# Designing an antibody Fv against a BolA family regulator

The target is a BolA family transcriptional regulator from Pseudomonadota, possibly a single domain of it.

Target sequence: MMEPDAIRALLQTGLNEADVEVVGDGRHFQARIVTPDFEGIPLLRRHRMVYDLLQTHIDGDVLHAISMRTLTPAQAAAEQD

Starting heavy chain (HC) and light chain (LC), each numbered sequentially: VH: QVQLQQSGAELARPGASVKLSCKASGYTLTSYDINWVKQRTGQGLEWIGEIPFKNLIAYYNEKFKGKATLTADKSSSTAYMQLSSLTSEDSAVYFCTRSEIIDPYGLSVNAYWGQGTLVTVSA VL: QAVVTQESALTTSPGETVTLTCRSSTGAIGGGVYANWVQEKPDHLFTGLIGGTTIRAPGVPARFSGSLIGDKAALTITGAQTEDEAIYFCALETIYNLVFGGGTKLTVL

Computed backbone of the complex, before any changes:
Amino acid sequence: MMEPDAIRALLQTGLNEADVEVVGDGRHFQARIVTPDFEGIPLLRRHRMVYDLLQTHIDGDVLHAISMRTLTPAQAAAEQD
Amino acid sequence: QVQLQQSGAELARPGASVKLSCKASGYTLTSYDINWVKQRTGQGLEWIGEIPFKNLIAYYNEKFKGKATLTADKSSSTAYMQLSSLTSEDSAVYFCTRSEIIDPYGLSVNAYWGQGTLVTVSA
Amino acid sequence: QAVVTQESALTTSPGETVTLTCRSSTGAIGGGVYANWVQEKPDHLFTGLIGGTTIRAPGVPARFSGSLIGDKAALTITGAQTEDEAIYFCALETIYNLVFGGGTKLTVL
Repeated sequence: MMEPDAIRALLQTGLNEADVEVVGDGRHFQARIVTPDFEGIPLLRRHRMVYDLLQTHIDGDVLHAISMRTLTPAQAAAEQD
Repeated sequence: QVQLQQSGAELARPGASVKLSCKASGYTLTSYDINWVKQRTGQGLEWIGEIPFKNLIAYYNEKFKGKATLTADKSSSTAYMQLSSLTSEDSAVYFCTRSEIIDPYGLSVNAYWGQGTLVTVSA
Repeated sequence: QAVVTQESALTTSPGETVTLTCRSSTGAIGGGVYANWVQEKPDHLFTGLIGGTTIRAPGVPARFSGSLIGDKAALTITGAQTEDEAIYFCALETIYNLVFGGGTKLTVL
């Protein structure tokens, strides 16, 4: 069983200046990932970046069950309303 | 307006290599991901791979790993594709196309395409 | 890898509404799979029309719309015009792949 904190740590290490929140029950996870690395990057390419960081560390079934929000700092700021 | 200008036609022998170029120009506020696409005569389209100008880390269709090498030069806004170990199966028109972000969440489309570069491999 | 299937050819008339479809061999489109629609006119003139399954690219005429119909992606041309005679490719985009269909030749008579 992969823990949310392990997923968060992998993403924070692999992404520059990342603010990462992960919640989940060991089988289904939700991640909110904010990094300037996503600036100018299309949505599916952001998801690819995340999957590439995780795929060697977690089971494929868990990886495909991760729901994610991939935001730039500007997008994250706009959501605080 | 975005334009993609591709290099001229190539005539090559089997076993050789060719390097194609795709120069992007015009204003953009979005991604600089360049995709490469193959079209054989009378055939559909095959995606070869992509290279983003932001980080220059190419990603390939598995079918084209070892055949195609994608690189880019930010300062000239030019992407390159080298095709190696050419065979008759590599004879095709090759297109570059640029990914454009079309919504606030990052969905994209390949809105702009180059004019194509014909590669002919003949013994 | 998925096989993307489109009608090989369709015929319509000016002013009519025509719908082109796109199906994946791996199941319903959605859930991380997005349809893109690209138009090819003579002499390799390619233009992206629709991305993200439903969103028109800038400058694309409003008569072009993208949707899901059942488990398929669809491109609808409402009020077809003679200049819409072209080949239309569907491409299914995932995090690792972009897979093109065989294209639909649309004839406008």

All structures and binding effects here come from computational prediction, not laboratory measurement.

## Trial 1

HC Y105V with LC I95V yields a binder predicted to grip the target about as firmly as the starting design, which remains the baseline. HC position 105 only grazes the target with either side chain. LC V95, in CDR-L3, still packs against target R48 and Y51 and adds H47, while its backbone hydrogen bond moves from R48 to R45.

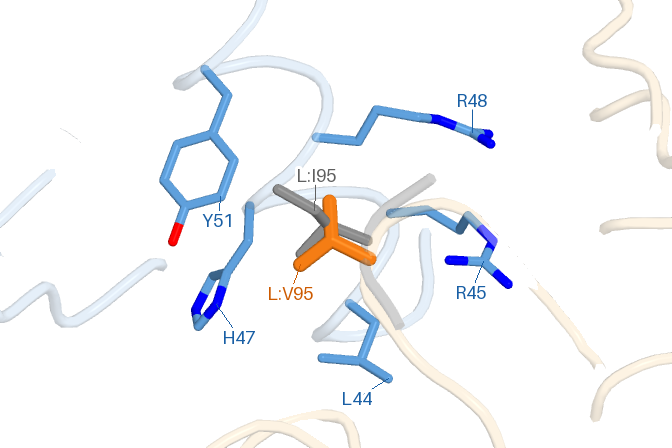
LC I95V beside target L44, R45, H47, R48 and Y51, with the old side chain gray, the new one orange and target residues blue. The close-ups each come from a single predicted structure, whose polar contacts are dashed; the description keeps to bonds found in a majority of the models.

## Trial 2

With HC Y59G and LC E93W, the binder is predicted to bind far less avidly, and no reliable pose emerges. In the baseline, HC Y59 rests against target R48 and LC E93 forms a salt bridge with target R45. Glycine removes the ring and tryptophan replaces the charge with bulk, so either could be responsible.

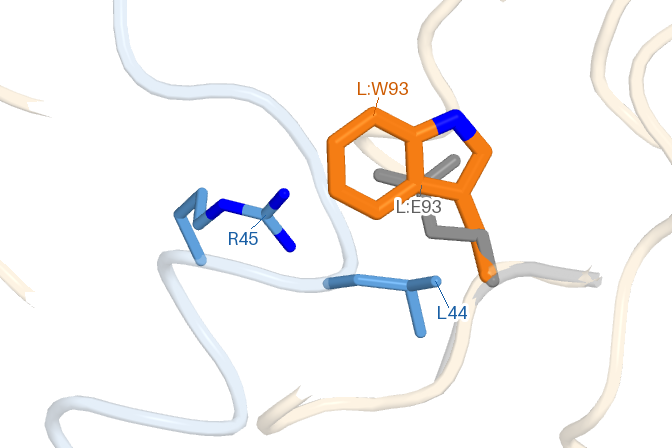
LC E93W laid onto the baseline pose, near target L44 and R45.

## Trial 3

If I had to sum up the prediction for HC I57K and LC E93D in a word, it'd be "better". HC I57, in CDR-H2, had no stable contact, whereas lysine forms a salt bridge with target D52. The shorter LC D93 still packs on target L44 and pairs with R45, and the neighbouring LC T94 backbone now hydrogen-bonds to that arginine too. Both changes enter the baseline.

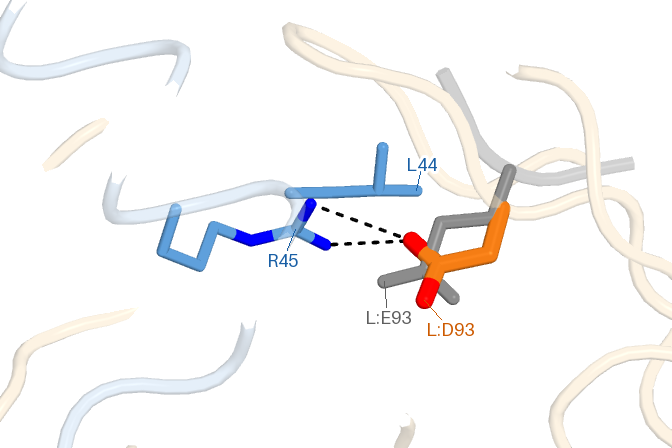
LC E93D with target L44 and R45.

## Trial 4

For LC D93E and LC I95L, predicted binding is lower. Glutamate keeps the bridge to target R45, but leucine packs on target L44 in place of R48, and LC Y96 loses its packing on target Y51. A longer acid or a differently branched side chain may fit this helix less well, and the baseline stands.

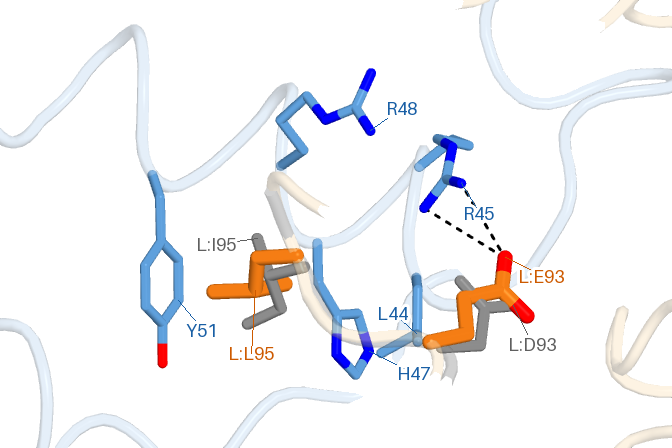
LC I95L and D93E against target L44, R45, H47, R48 and Y51.

## Trial 5

HC P104N with HC G106D yields a binder predicted to grip more firmly than the baseline. In CDR-H3, D106 preserves glycine's backbone hydrogen bond to target L43 and adds a salt bridge to R46. It also hydrogen-bonds to target Q75, which position 104 no longer does. The added charge pair is a plausible cause, although HC Y32 gains packing too. Both changes are carried forward.

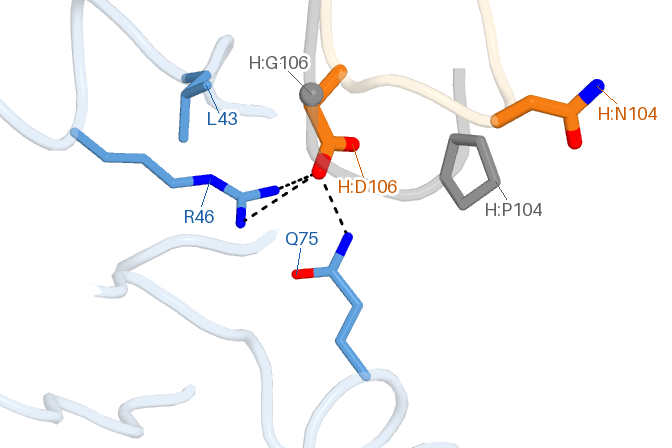
HC G106D and P104N near target L43, R46 and Q75.

## Trial 6

With HC P52S and HC N104P, the binder is predicted to bind more avidly. Neither position has a lasting target contact before or after, so the effect is probably indirect, perhaps through loop shape. HC K54 gains a hydrogen bond to the target D37 backbone, and HC Y32 shifts from target P42 and R45 toward G40. This design, with P104 restored, becomes the baseline.

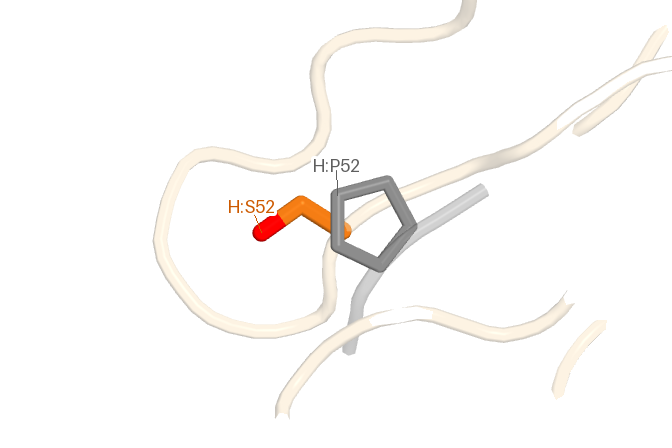
HC P52S, with no target residue close enough to draw.

## Trial 7

In a word, the prediction for HC L107I and LC I95F is "worse". HC I107 loses leucine's packing on target L43, while LC F95 trades target R48 packing for L44. The LC T94 bond to target R45 also disappears. Both replacements are hydrophobic, which suggests that shape matters here.

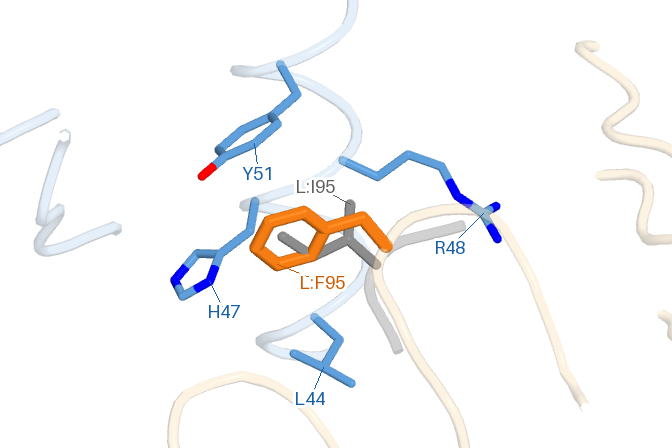
LC I95F among target L44, H47, R48 and Y51.

## Trial 8

For HC K57P and HC D106V, predicted binding is much lower, with no dependable pose. The changes remove the charges that paired with target D52 and R46. Proline and valine also restrict the backbone, which may disturb their loops.

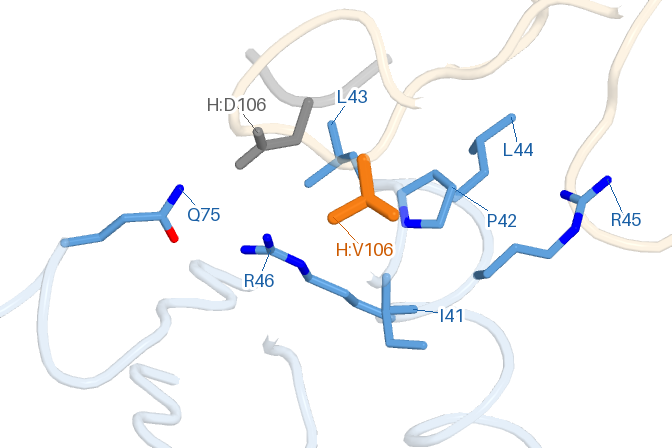
HC D106V laid onto the baseline pose, near target I41 through R46 and Q75.

## Trial 9

HC D106W with LC D93M yields a binder expected to grip less firmly. HC W106 keeps the backbone bond to target L43 but loses R46 and Q75. LC M93 still packs on target L44 but cannot form a salt bridge with R45. Nonpolar contact apparently does not replace the lost charge pairs.

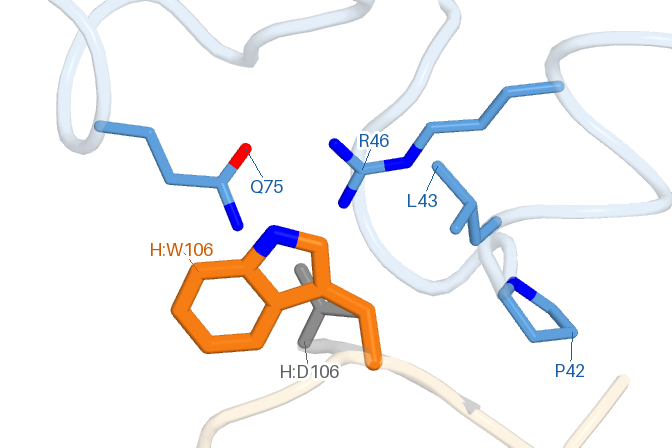
HC D106W beside target P42, L43, R46 and Q75.

## Trial 10

With HC E50D and LC I95W, the binder is expected to bind much less avidly. HC D50 still bridges target R45 and R48 but no longer packs on R45. LC W95 leaves target R48 and reaches L63, H64 and M68. Meanwhile LC D93 loses its bridge to target R45 and HC Y59 its hydrogen bond to target D52, so the new packing seems to come at the expense of the polar network.

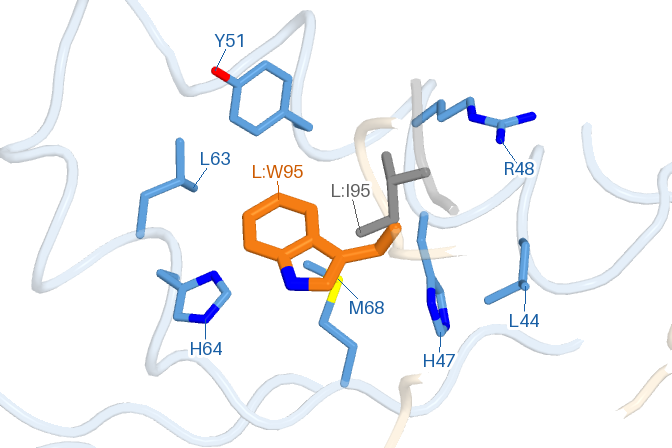
LC I95W with target L44, H47, R48, Y51, L63, H64 and M68.

## Trial 11

Summed up briefly, the prediction for HC S31R and LC D93L is "far worse". HC position 31, in CDR-H1, merely brushes target G40 either way. LC L93 retains target L44 but forfeits the R45 salt bridge. That is the clearest direct loss, though arginine's added positive charge could also suit this basic surface poorly.

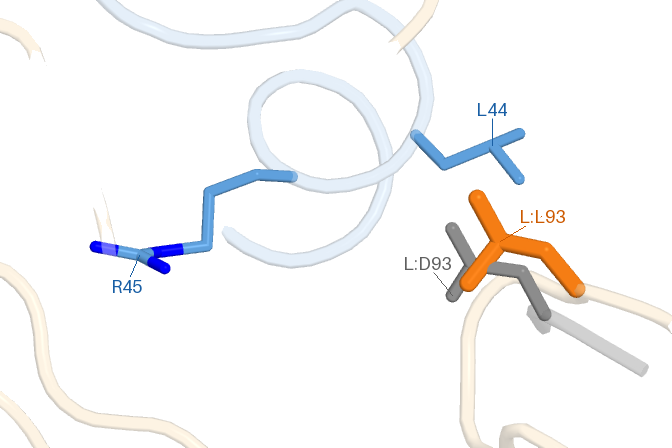
LC D93L next to target L44 and R45.

## Trial 12

For HC S31E and HC Y105F, predicted binding is lower. HC E31 loses serine's faint contact with target G40, and HC Y32 stops packing there. HC F105 only skims target L43, as tyrosine did. These small differences do not clearly explain the drop.

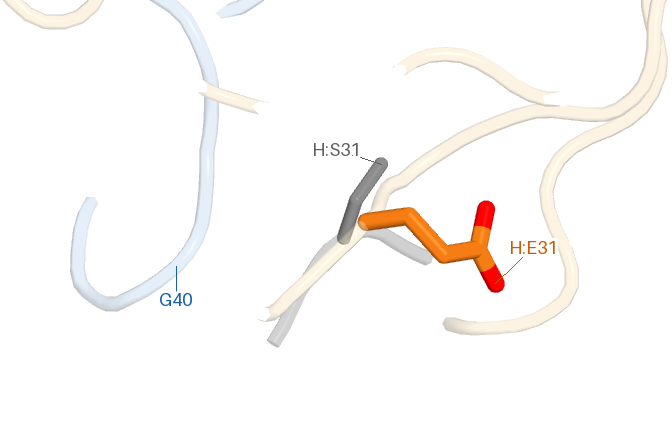
HC S31E near target G40.

## Trial 13

HC S31T with HC D106G yields a binder predicted to grip about as firmly, leaving the baseline unchanged. HC T31 lightly touches target G40 and P42. HC G106 keeps the backbone bond to target L43 but gives up R46 and Q75, and HC L107 loses its L43 packing. The HC P104 backbone picks up target Q75, perhaps compensating. The R46 salt bridge thus appears dispensable in this setting.

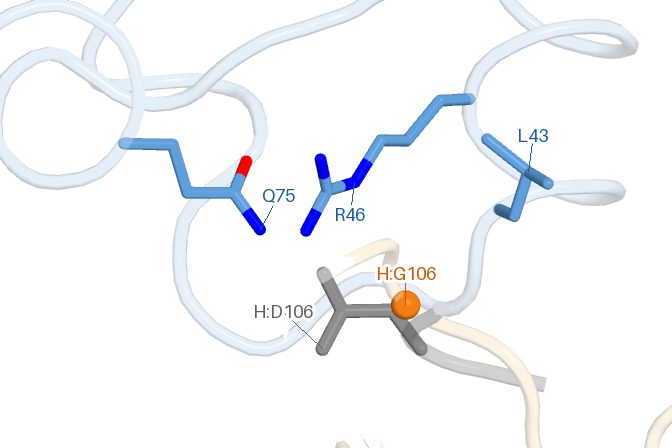
HC D106G with target L43, R46 and Q75.

## Trial 14

With HC Y59R and LC D93E, the binder is predicted to bind far less avidly, and its pose is uncertain. Baseline HC Y59 packs on target R48 and hydrogen-bonds to D52. Arginine could repel R48, while the longer LC E93 may fit less well beside target R45.

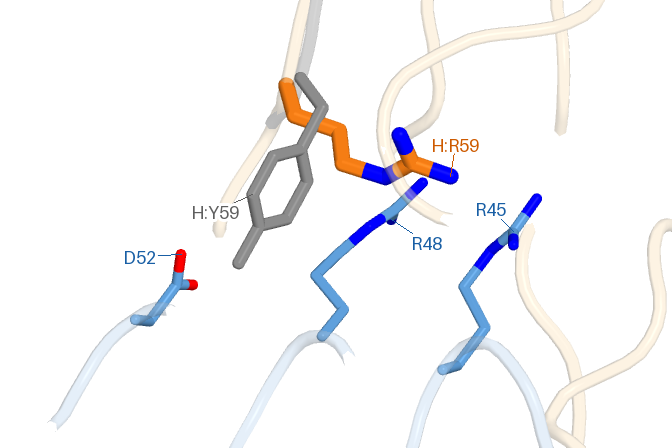
HC Y59R laid onto the baseline pose, near target R45, R48 and D52.

## Trial 15

My short verdict on the prediction for HC D106G and LC D93E is "much worse". HC G106 again loses target R46, and HC P104 again takes over Q75. LC E93 keeps its bridge to target R45, but LC Y96 loses packing and a hydrogen bond with target D52. Since D106G was tolerated alongside S31T, suspicion falls on the longer acid, at least in this combination.

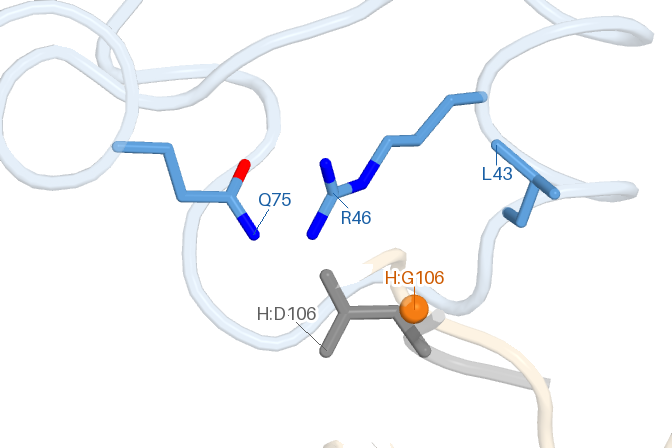
HC D106G alongside target L43, R46 and Q75.

## Trial 16

For HC I101M and LC I95V, predicted binding is lower. HC M101 still covers target G40, I41 and P42, and LC V95 keeps isoleucine's partners. Only LC Y96 packing on target D52 is lost, so contacts explain little. Valine was tolerated in trial 1, which tentatively points to methionine, though the baseline has since changed.

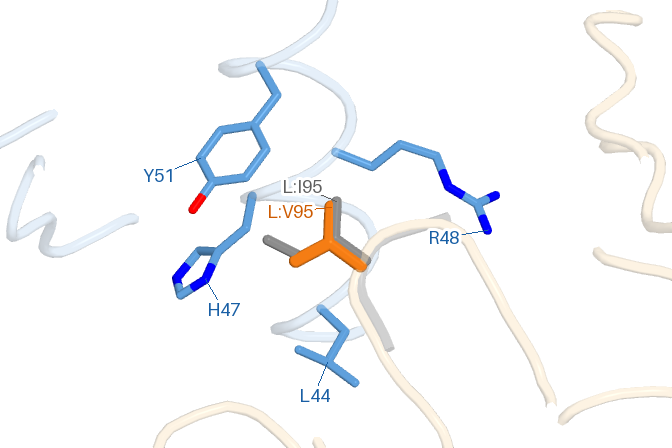
LC I95V against target L44, H47, R48 and Y51.

## Trial 17

HC Y59K with LC Y96T yields a binder predicted to grip far less firmly, with no trustworthy pose. Both tyrosines packed on target R48 and hydrogen-bonded to D52, and LC Y96 also lay against target Y51. Neither replacement offers a broad ring tipped with a hydroxyl, which probably matters on this helix face.

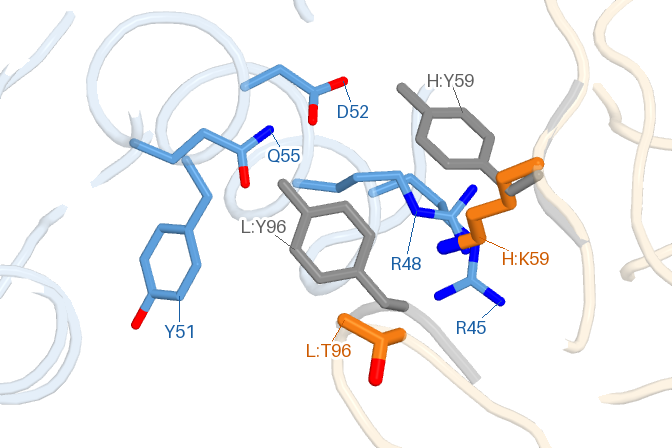
LC Y96T and HC Y59K laid onto the baseline pose, near target R45, R48, Y51, D52 and Q55.

## Trial 18

With HC D106E and LC D93M, the binder is expected to bind less avidly. HC E106 preserves aspartate's bonds to target L43, R46 and Q75, whereas LC M93 again lacks the bridge to target R45. That missing bridge is the likelier cause.

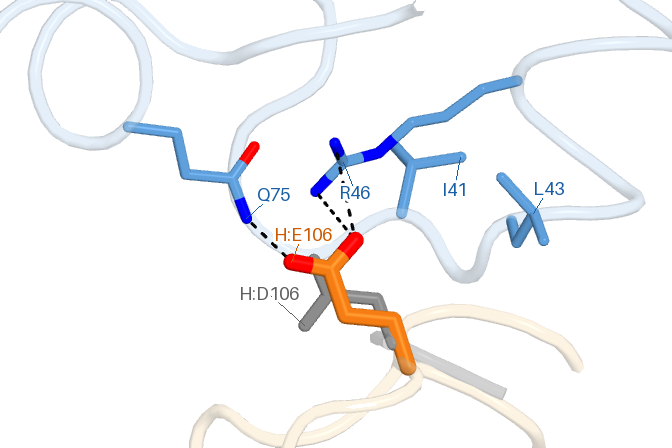
HC D106E with target I41, L43, R46 and Q75.

## The resulting design

The best design comes from trial 6 and carries HC P52S, I57K and G106D with LC E93D. It is predicted to bind far better than the starting design, with moderate confidence in the interface.

Final sequences: VH: QVQLQQSGAELARPGASVKLSCKASGYTLTSYDINWVKQRTGQGLEWIGEISFKNLKAYYNEKFKGKATLTADKSSSTAYMQLSSLTSEDSAVYFCTRSEIIDPYDLSVNAYWGQGTLVTVSA VL: QAVVTQESALTTSPGETVTLTCRSSTGAIGGGVYANWVQEKPDHLFTGLIGGTTIRAPGVPARFSGSLIGDKAALTITGAQTEDEAIYFCALDTIYNLVFGGGTKLTVL

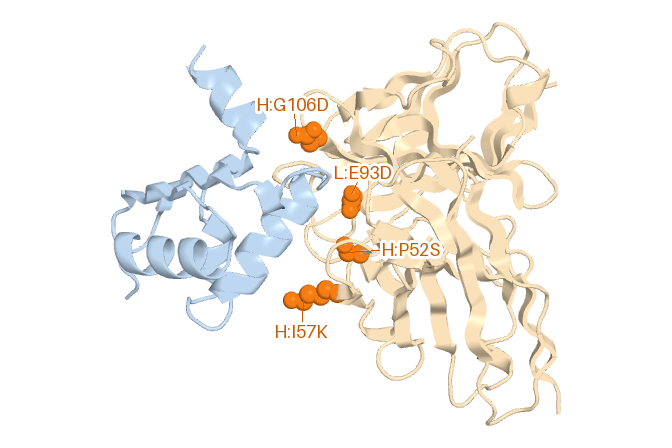
The whole final complex, with the target pale blue, the binder pale orange and side chains that differ from the start as orange spheres.

## What the target wants

Because changes came in pairs, individual preferences remain inferences. The predictions favor acids facing the target's arginines: HC E50 for R45 and R48, and the short LC D93 for R45. HC D106 complements target R46, although glycine can serve there and also keeps the backbone bond to L43. Target D52 is well matched by HC K57 and the tyrosines HC Y59 and LC Y96, whose rings also cover R48.

The predictions also favor closely fitted hydrophobic side chains: HC I101 on target G40 through P42, HC L107 on target L43, and LC I95, or possibly valine, on target H47, R48 and Y51. Serine at HC 52 with proline at HC 104 seems to help indirectly.

On this evidence, avoid neutralizing or lengthening LC D93, putting leucine or an aromatic at LC 95, adding charge at HC 31, or replacing the tyrosines that flank target R48.